The target is YtxJ, a bacillithiol system redox-active protein from Paenisporosarcina cavernae. The site combines a pair of strands, the end of the last helix, and a neighbouring helix end and loop. The binder is a nanobody, and both chains are numbered sequentially as shown. All structures here are models, so every effect on binding is a prediction, not a measurement.

Target: MTYMHTITTTEQWEQAKEHSRSEAVFVMKTSNTCPISLRAEIEYKQFETNVPKYNLVVQHARDISNLIAEELDVRHESPQVFLLKDGECIWQETHSAITRKTLQEAAENFA

Starting nanobody: QVQLVESGGGLVQPGRSLRLSCAASGYSRIIVFMAWYRQAPGKQRELVASILSDGKTKYADSVKGRFTISRDNGKNTVYLQMNSLKPEDTAVYYCNVRSREYWGQGTQVTVSS

Modelled complex:
């Protein structure tokens, strides 16, 4: 929880990419209007890790959400979580598969 | 479009070594994440080893100390050196990049007397 950073500006997205050059970071896209996204957000917030966590609410940052999909060459989903390293997506998960277990496995296997 | 080509599989006796290679093409930048997975008949595909562009590696517990993953960033090529092979290492080995998104066709490794 204390390591979660909200992305609302292009500059914050650039900062997340720069952070990813020194260590892998999580970035999560959420939606305010979908029960699946709300559950995934709870899983993400409750997930304890030393890997830095970022989040973005699509309704508040749609142009940035679109930029992320274009820059990473990944199809947009909501909810969606990436593991980012050197500005590139190295792992992703979507929808109900976003759980503490899958997040922990990603951190252990790829971070 | 990214294409992955694995090579180096074969039939070997227990205790011997093999080196797998996977060359990625169709990508103009360095690929940050590269990995080897394996799948034995009737089992789920499992992660064997992964490597990041900065050289950080991860290994499945079952292969630590025996297998070494490495990469040539200039060629977008990942290698798996497999030493002290055991019959339980028998599987199709798959090269993977980008979060399980791009896969090779696989190369068979069979460890048998």
């Amino acid at each position: 929880m204390t390591y979660m950073h909200t992305i609302t500006t292009t500059e914050q997205w650039e900062q997340a990419k720069e952070h990813s050059r020194s260590e892998a970071v999580f970035v999560m896209k959420t939606s305010n209007t979908c029960p699946i996204s709300l559950r995934a957000e709870i899983e993400y917030k409750q997930f304890e890790t030393n890997v830095p966590k970022y989040n973005l609410v699509v309704q508040h940052a749609r142009d940035i959400s679109n930029l992320i999909a274009e820059e990473l060459d990944v199809r947009h989903e909501s909810p969606q979580v990436f593991l980012l390293k050197d500005g590139e997506c190295i792992w992703q998960e979507t929808h109900s598969a976003i759980t503490r277990k899958t997040l922990q496995e990603a951190a252990e296997n790829f971070a | 479009q990214v294409q992955l080509v694995e090579s180096g599989g074969g039939l070997v006796q227990p205790g011997r070594s093999l080196r797998l290679s996977c060359a990625a093409s169709g990508y103009s930048r360095i690929i940050v994440f590269m990995a080897w997975y394996r799948q034995a008949p009737g089992k789920q595909r499992e992660l064997v080893a992964s490597i990041l562009s900065d050289g950080k590696t991860k290994y499945a517990d079952s292969v630590k100390g025996r297998f070494t993953i490495s990469r040539d960033n200039g060629k977008n090529t990942v290698y798996l050196q497999m030493n002290s092979l055991k019959p339980e290492d028998t599987a199709v080995y798959y090269c993977n990049v980008r979060s399980r998104e791009y896969w090779g066709q696989g190369t068979q490794v069979t460890v048998s007397s």

Each step alters the running best. Swaps are always in the nanobody, and the residues they contact are the target's.

What does I30→D do in CDR1? I30 has no steady contact with the target. The predicted effect is positive, and this becomes the running best. D30 only grazes the target's E88, so the contacts do not explain the gain.

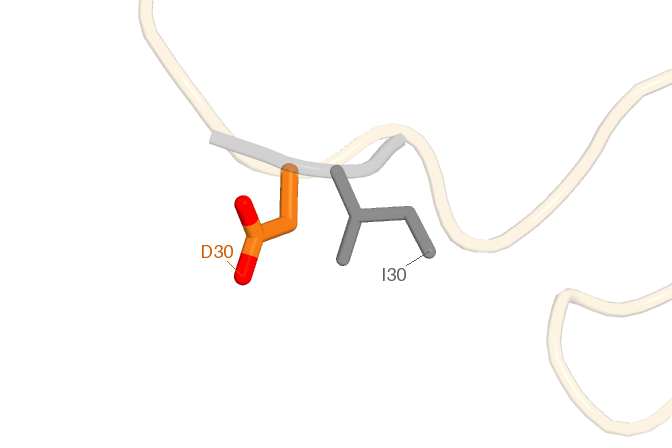
I30→D, with no target residue near enough to draw; close-ups show the old side chain in gray, the new in orange and target residues in blue. Each close-up shows one of several predicted models, with close polar atoms joined by dashes; the discussion ignores those that don't recur across predictions.

How does R100→L fare in CDR3? R100 hydrogen-bonds to the backbone of Q92 and forms a salt bridge with E93. The modelled interaction gets weaker, and R100 stays. Leucine makes no lasting contact, probably because it has neither the charge nor the donor groups these partners need.

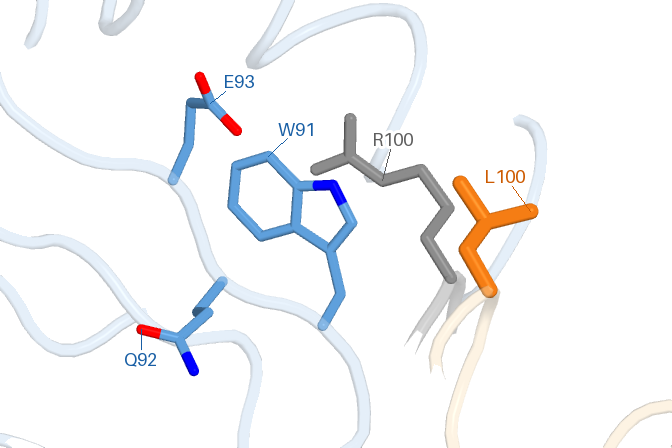
R100→L with the target's W91, Q92 and E93.

What about R29→I in CDR1? In the running best, R29 forms a salt bridge with E88, hydrogen-bonds to the backbone of E71 and lies against L72 and D73. The swap is predicted to weaken binding sharply and is dropped. The variant cannot be placed reliably, which suggests that this acidic patch needs more than a short hydrocarbon.

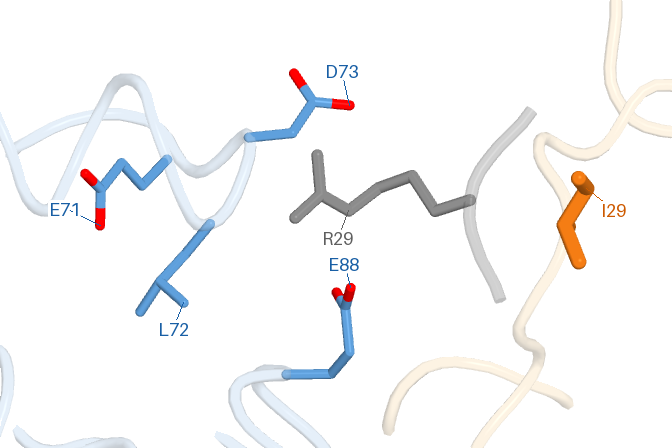
R29→I, laid onto the earlier design's pose, with the target's E71, L72, D73 and E88.

What follows from S53→D in CDR2? The serine hydrogen-bonds to D86. The predicted effect is strongly negative, so S53 remains. The binding pose becomes uncertain, plausibly because a hydrogen-bond donor gives way to a negative charge facing another.

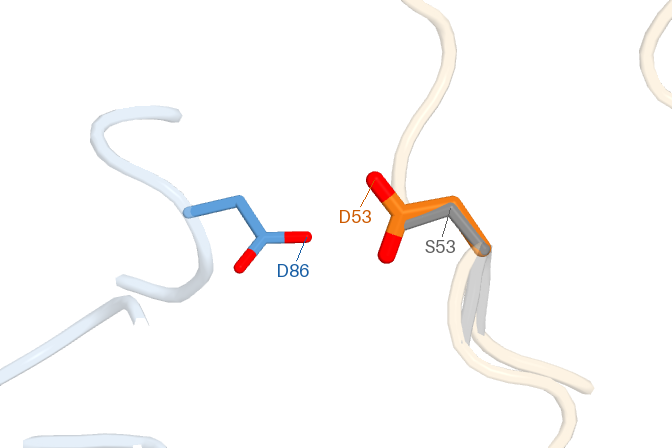
S53→D, laid onto the earlier design's pose, with the target's D86.

How does R29→Y compare? The arginine again starts from its contacts with E71, L72, D73 and E88. The variant is far inferior by the score and is set aside. It has no dependable pose. Tyrosine offers bulk and a hydroxyl, but like isoleucine it lacks positive charge, the likely requirement here.

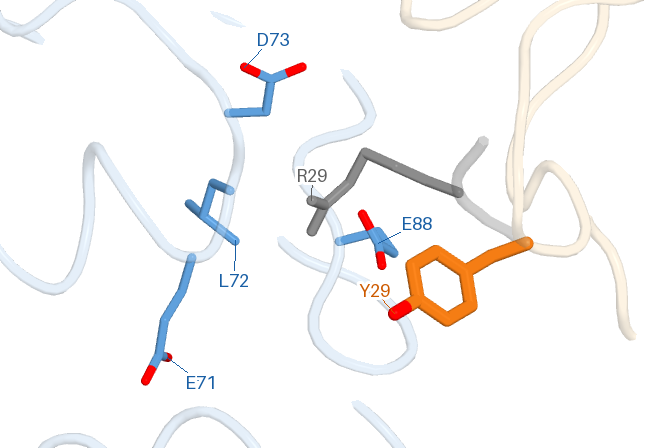
R29→Y with the target's E71, L72, D73 and E88.

What happens with R98→K in CDR3? R98 hydrogen-bonds to the backbone of L72 and D73. The swap is expected to hurt badly, and arginine stays. No trustworthy pose emerges even though the charge is kept, so the shape and donor arrangement of arginine's flat tip may matter more.

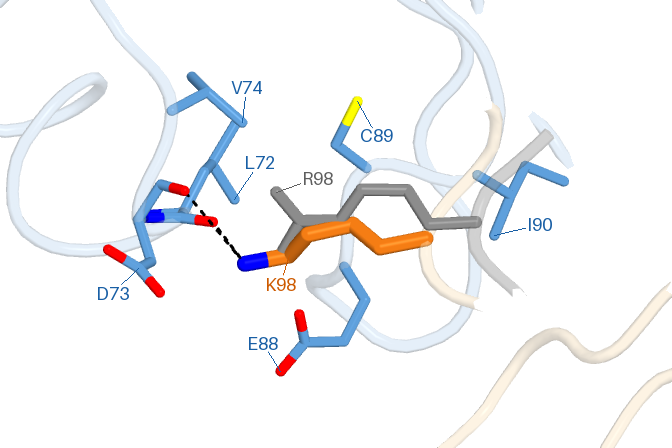
R98→K with the target's L72, D73, V74, E88, C89 and I90.

And S99→R, next door? S99 makes a backbone-to-backbone hydrogen bond with I90 and rests against W91 and F110. The modelled interaction gets much weaker, and the serine is kept. The variant's placement is unreliable. A long, charged side chain probably crowds the aromatic rings and pushes the paired backbones apart.

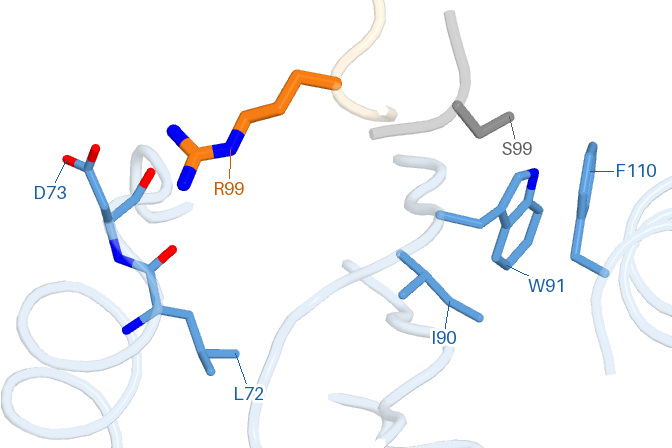
S99→R, laid onto the earlier design's pose, with the target's L72, D73, I90, W91 and F110.

Where does R98→T lead? The arginine's bonds to the L72 and D73 backbone are again the starting point. This is predicted to weaken binding greatly and is not kept. The pose is in doubt, and threonine is probably too short to reach that backbone or find a substitute.

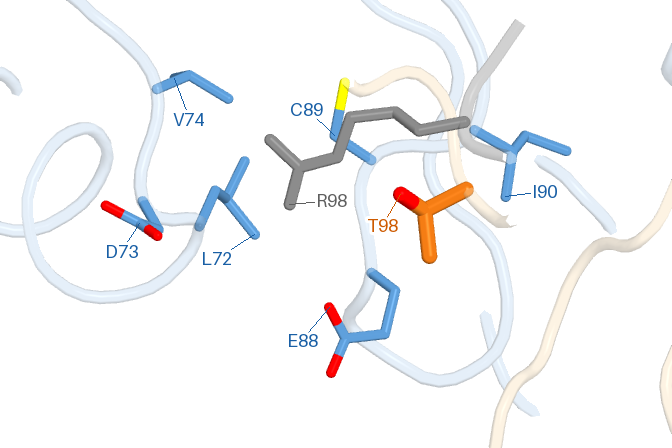
R98→T with the target's L72, D73, V74, E88, C89 and I90.

What does R98→V bring? It replaces the same arginine, bonded to L72 and D73. The predicted effect is heavily negative, leaving the running best unchanged. Again no pose is convincing. Valine shares threonine's short, branched shape, so reach may limit both, whether polar or not.

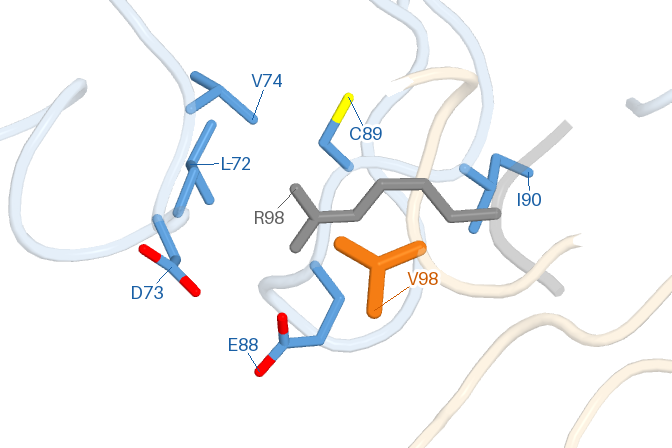
R98→V with the target's L72, D73, V74, E88, C89 and I90.

How does F33→L play out in CDR1? F33 sits against the hydrophobic I90 and F110. The swap is predicted to strengthen binding and is carried forward. L33 keeps both partners, while the nanobody's S50 gains contact with F110 and its K58 loses a hydrogen bond to the E108 backbone. A smaller hydrophobic side chain may let the surfaces settle together differently.

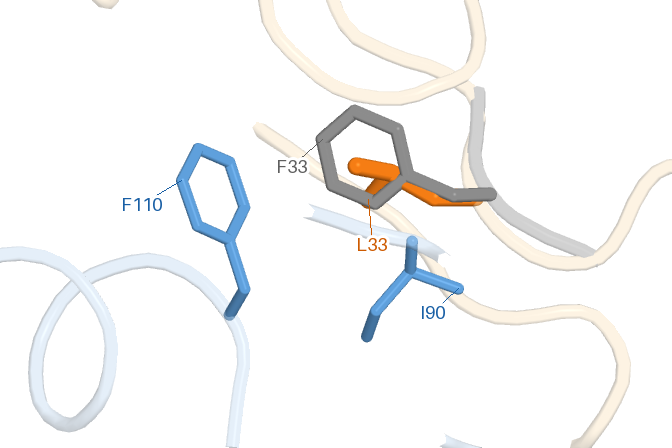
F33→L with the target's I90 and F110.

What comes of K56→R in CDR2? In the running best, K56 touches A111, the target's last residue, and hydrogen-bonds to its backbone. The variant is inferior by the score, so lysine stays. R56 holds no steady contact, suggesting that its broader tip suits this spot less well despite the same charge.

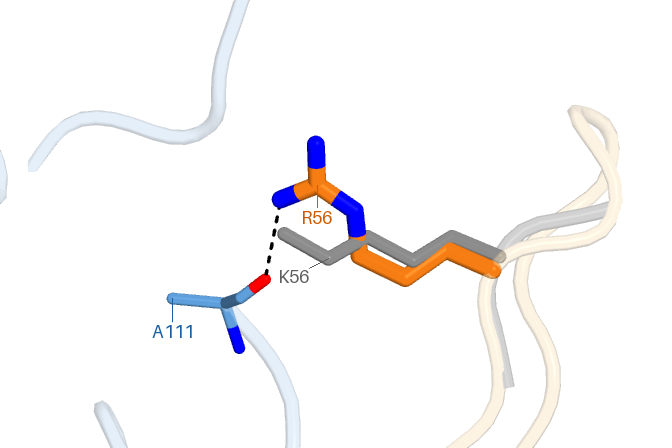
K56→R with the target's A111.

What about L33→V? The leucine lies against I90 and F110. The predicted effect is about neutral, and L33 is retained. Valine reaches the same partners, so this patch seems to accept either aliphatic side chain, with no evident gain from shrinking further.

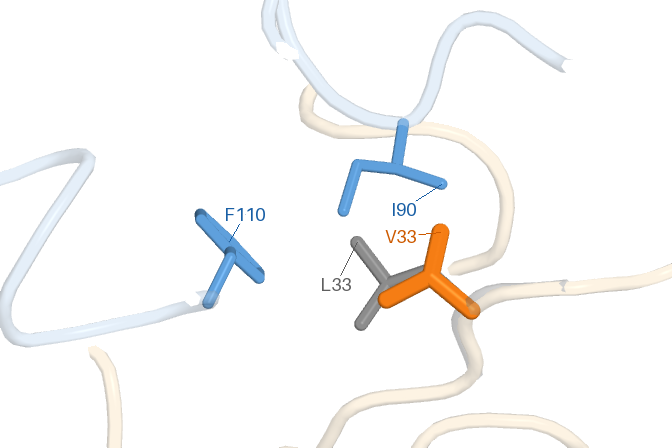
L33→V with the target's I90 and F110.

How does D54→E fare in CDR2? D54 forms a salt bridge with K85. The modelled interaction is essentially unchanged, and D54 stays. E54 keeps the bridge but brings its charge near D86, and the nanobody's S53 loses its hydrogen bond to that residue. The preserved charge pair appears to matter more than these disturbances.

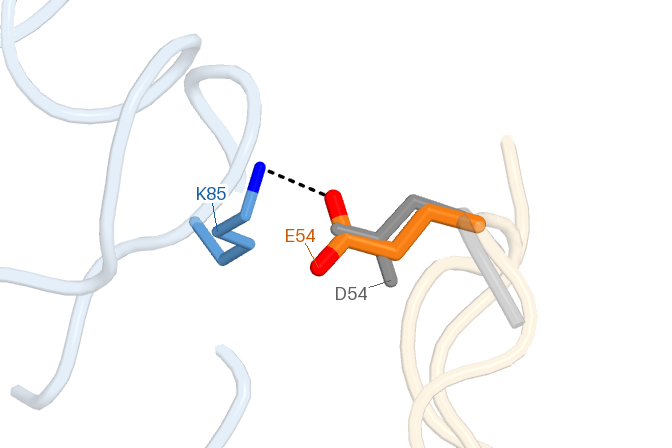
D54→E with the target's K85.

What does D54→Y do? The aspartate is again paired with K85. This swap is expected to hurt a great deal and is discarded. The complex has no well-defined pose, and a bulky neutral ring is presumably a poor substitute for an acid opposite lysine.

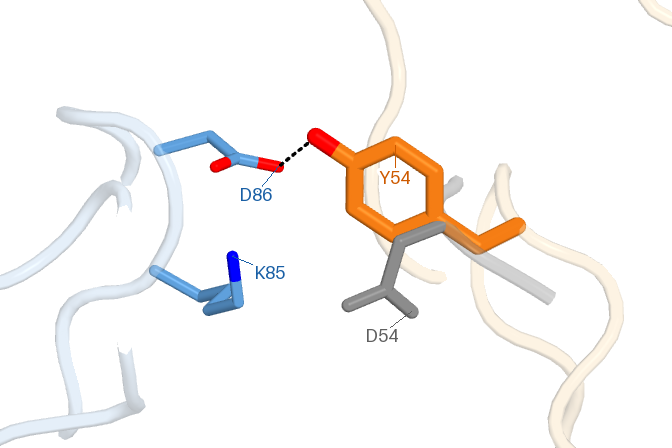
D54→Y with the target's K85 and D86.

What happens with R98→Y? In the current running best, R98 hydrogen-bonds to the backbone of L72, D73 and C89, and also rests on C89. The modelled interaction gets far weaker, so arginine remains. Y98 merely brushes E88 and C89. Its large ring seems to give up the backbone bonds without finding a snug alternative.

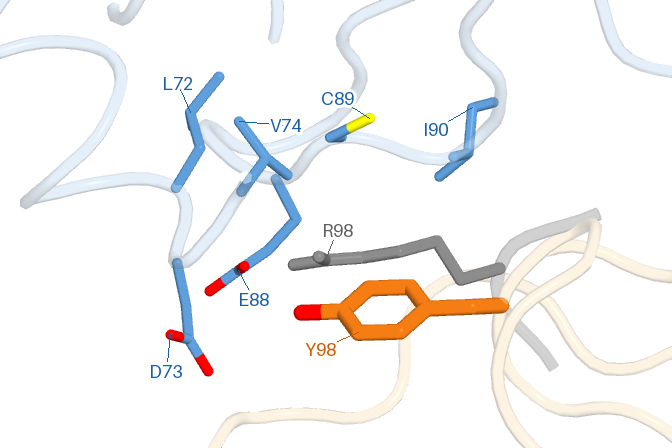
R98→Y with the target's L72, D73, V74, E88, C89 and I90.

How does E101→N in CDR3 turn out? E101 has only a glancing contact with Q92. The variant is far inferior by the score and is dropped. N101 has no steady target contact, but so small a change in contacts does not explain so large a loss.

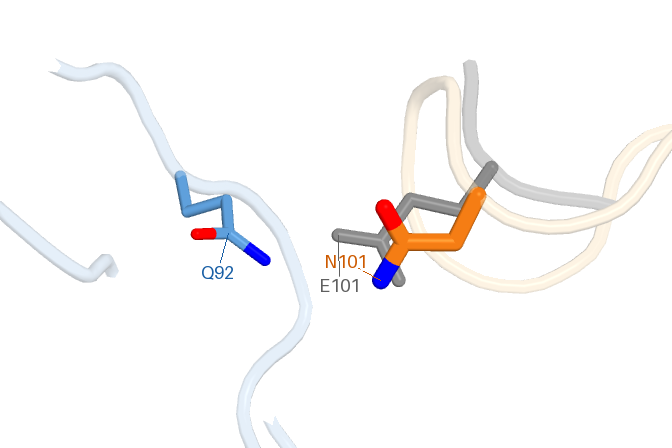
E101→N with the target's Q92.

Where does D54→S lead? The aspartate's partner is still K85. The swap is predicted to weaken binding severely, and D54 is kept. The pose is again unreliable. With small serine and large tyrosine both costly and glutamate tolerated, negative charge looks more important than size.

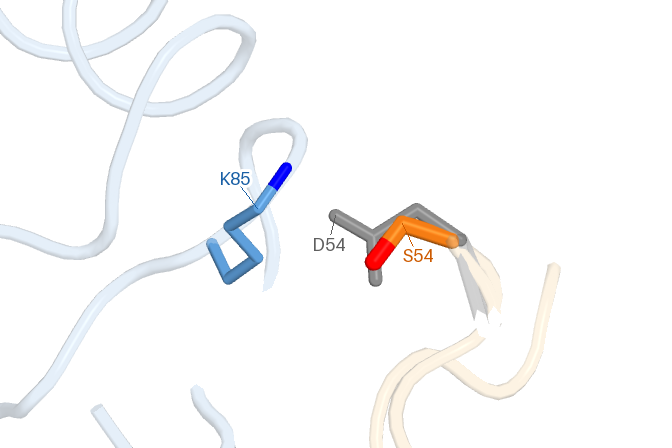
D54→S, laid onto the earlier design's pose, with the target's K85.

What follows from R98→H? The arginine bonds to the backbone of L72, D73 and C89 and lies against C89. The variant is superior by the score and becomes the running best. H98 leaves L72 and D73, keeps a hydrogen bond to the C89 backbone and nestles against E88 and I90. The nanobody's D30 now sits near the like-charged E88. Histidine's compact polar ring may combine packing and hydrogen bonding in a way that lysine, threonine, valine and tyrosine cannot.

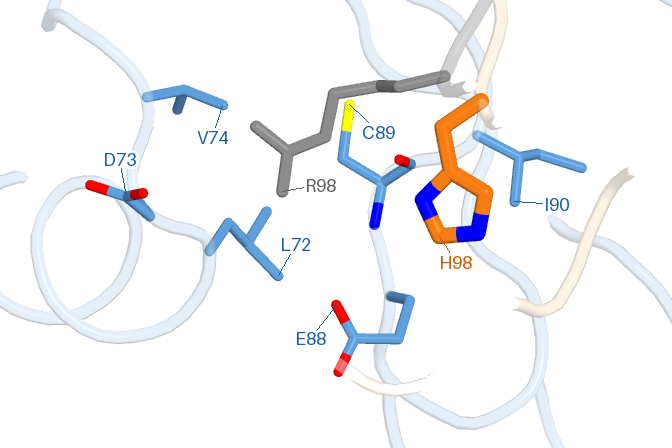
R98→H with the target's L72, D73, V74, E88, C89 and I90.

And H98→G? The histidine contacts E88 and I90 and bonds to the C89 backbone. The predicted effect is strongly negative, so H98 stays. G98 scarcely reaches I90. Elsewhere in the nanobody, R29 stops leaning on E88 and L52 on K85, while D30 is no longer close to E88 and R100 gains a salt bridge with E93. Removing the ring probably leaves a gap and loosens the loop, shifting the wider interface.

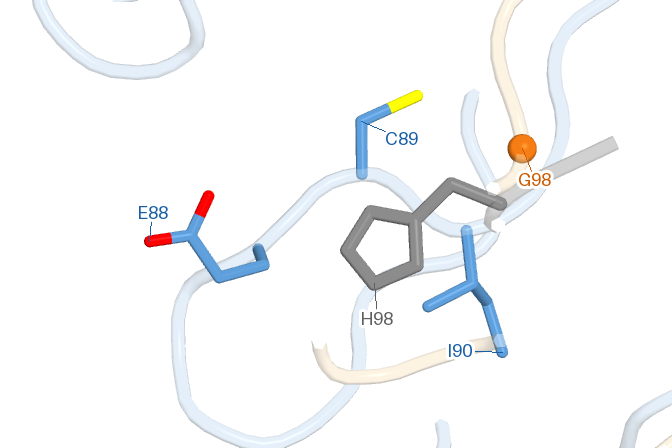
H98→G with the target's E88, C89 and I90.

The best design overall carries I30→D/F33→L/R98→H. It is far superior to the start by the score, and its interface is modelled with confidence.

Final nanobody: QVQLVESGGGLVQPGRSLRLSCAASGYSRDIVLMAWYRQAPGKQRELVASILSDGKTKYADSVKGRFTISRDNGKNTVYLQMNSLKPEDTAVYYCNVHSREYWGQGTQVTVSS

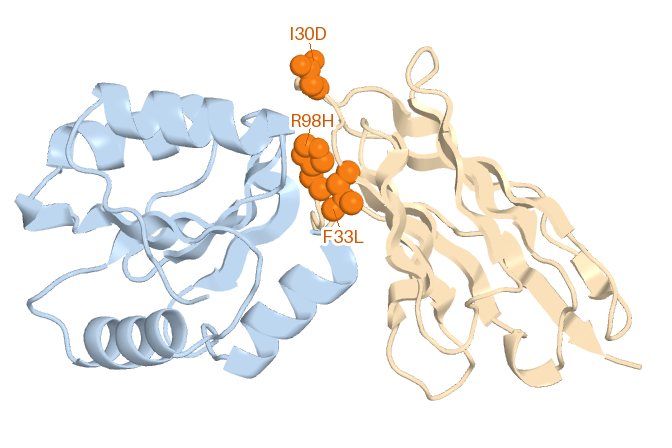
The final complex, with the target in pale blue, the nanobody in pale orange and the side chains that differ from the start as orange spheres.

The predictions favor a binder that covers the target's hydrophobic I90 and F110 and matches the charges around them. In the nanobody, that means leucine or valine at 33, histidine at 98 to sit on E88 and I90 and bond to the C89 backbone, and a small serine at 99 against I90 and W91. Around this centre, they favor arginine at 29 for the target's E88, an acid at 54 for K85, serine at 53 beside D86, and lysine at 56 for A111. R100, D30 and E101 also outperform the alternatives tried, though the contacts offer no clear reason for the last two.

The swaps expected to hurt include removing the charge at 29, 54 or 100, placing an acid at 53, crowding 99, and putting a short side chain or tyrosine at 98. Keeping the charge is no guarantee either, as arginine at 56 and lysine at 98 are both predicted to weaken binding.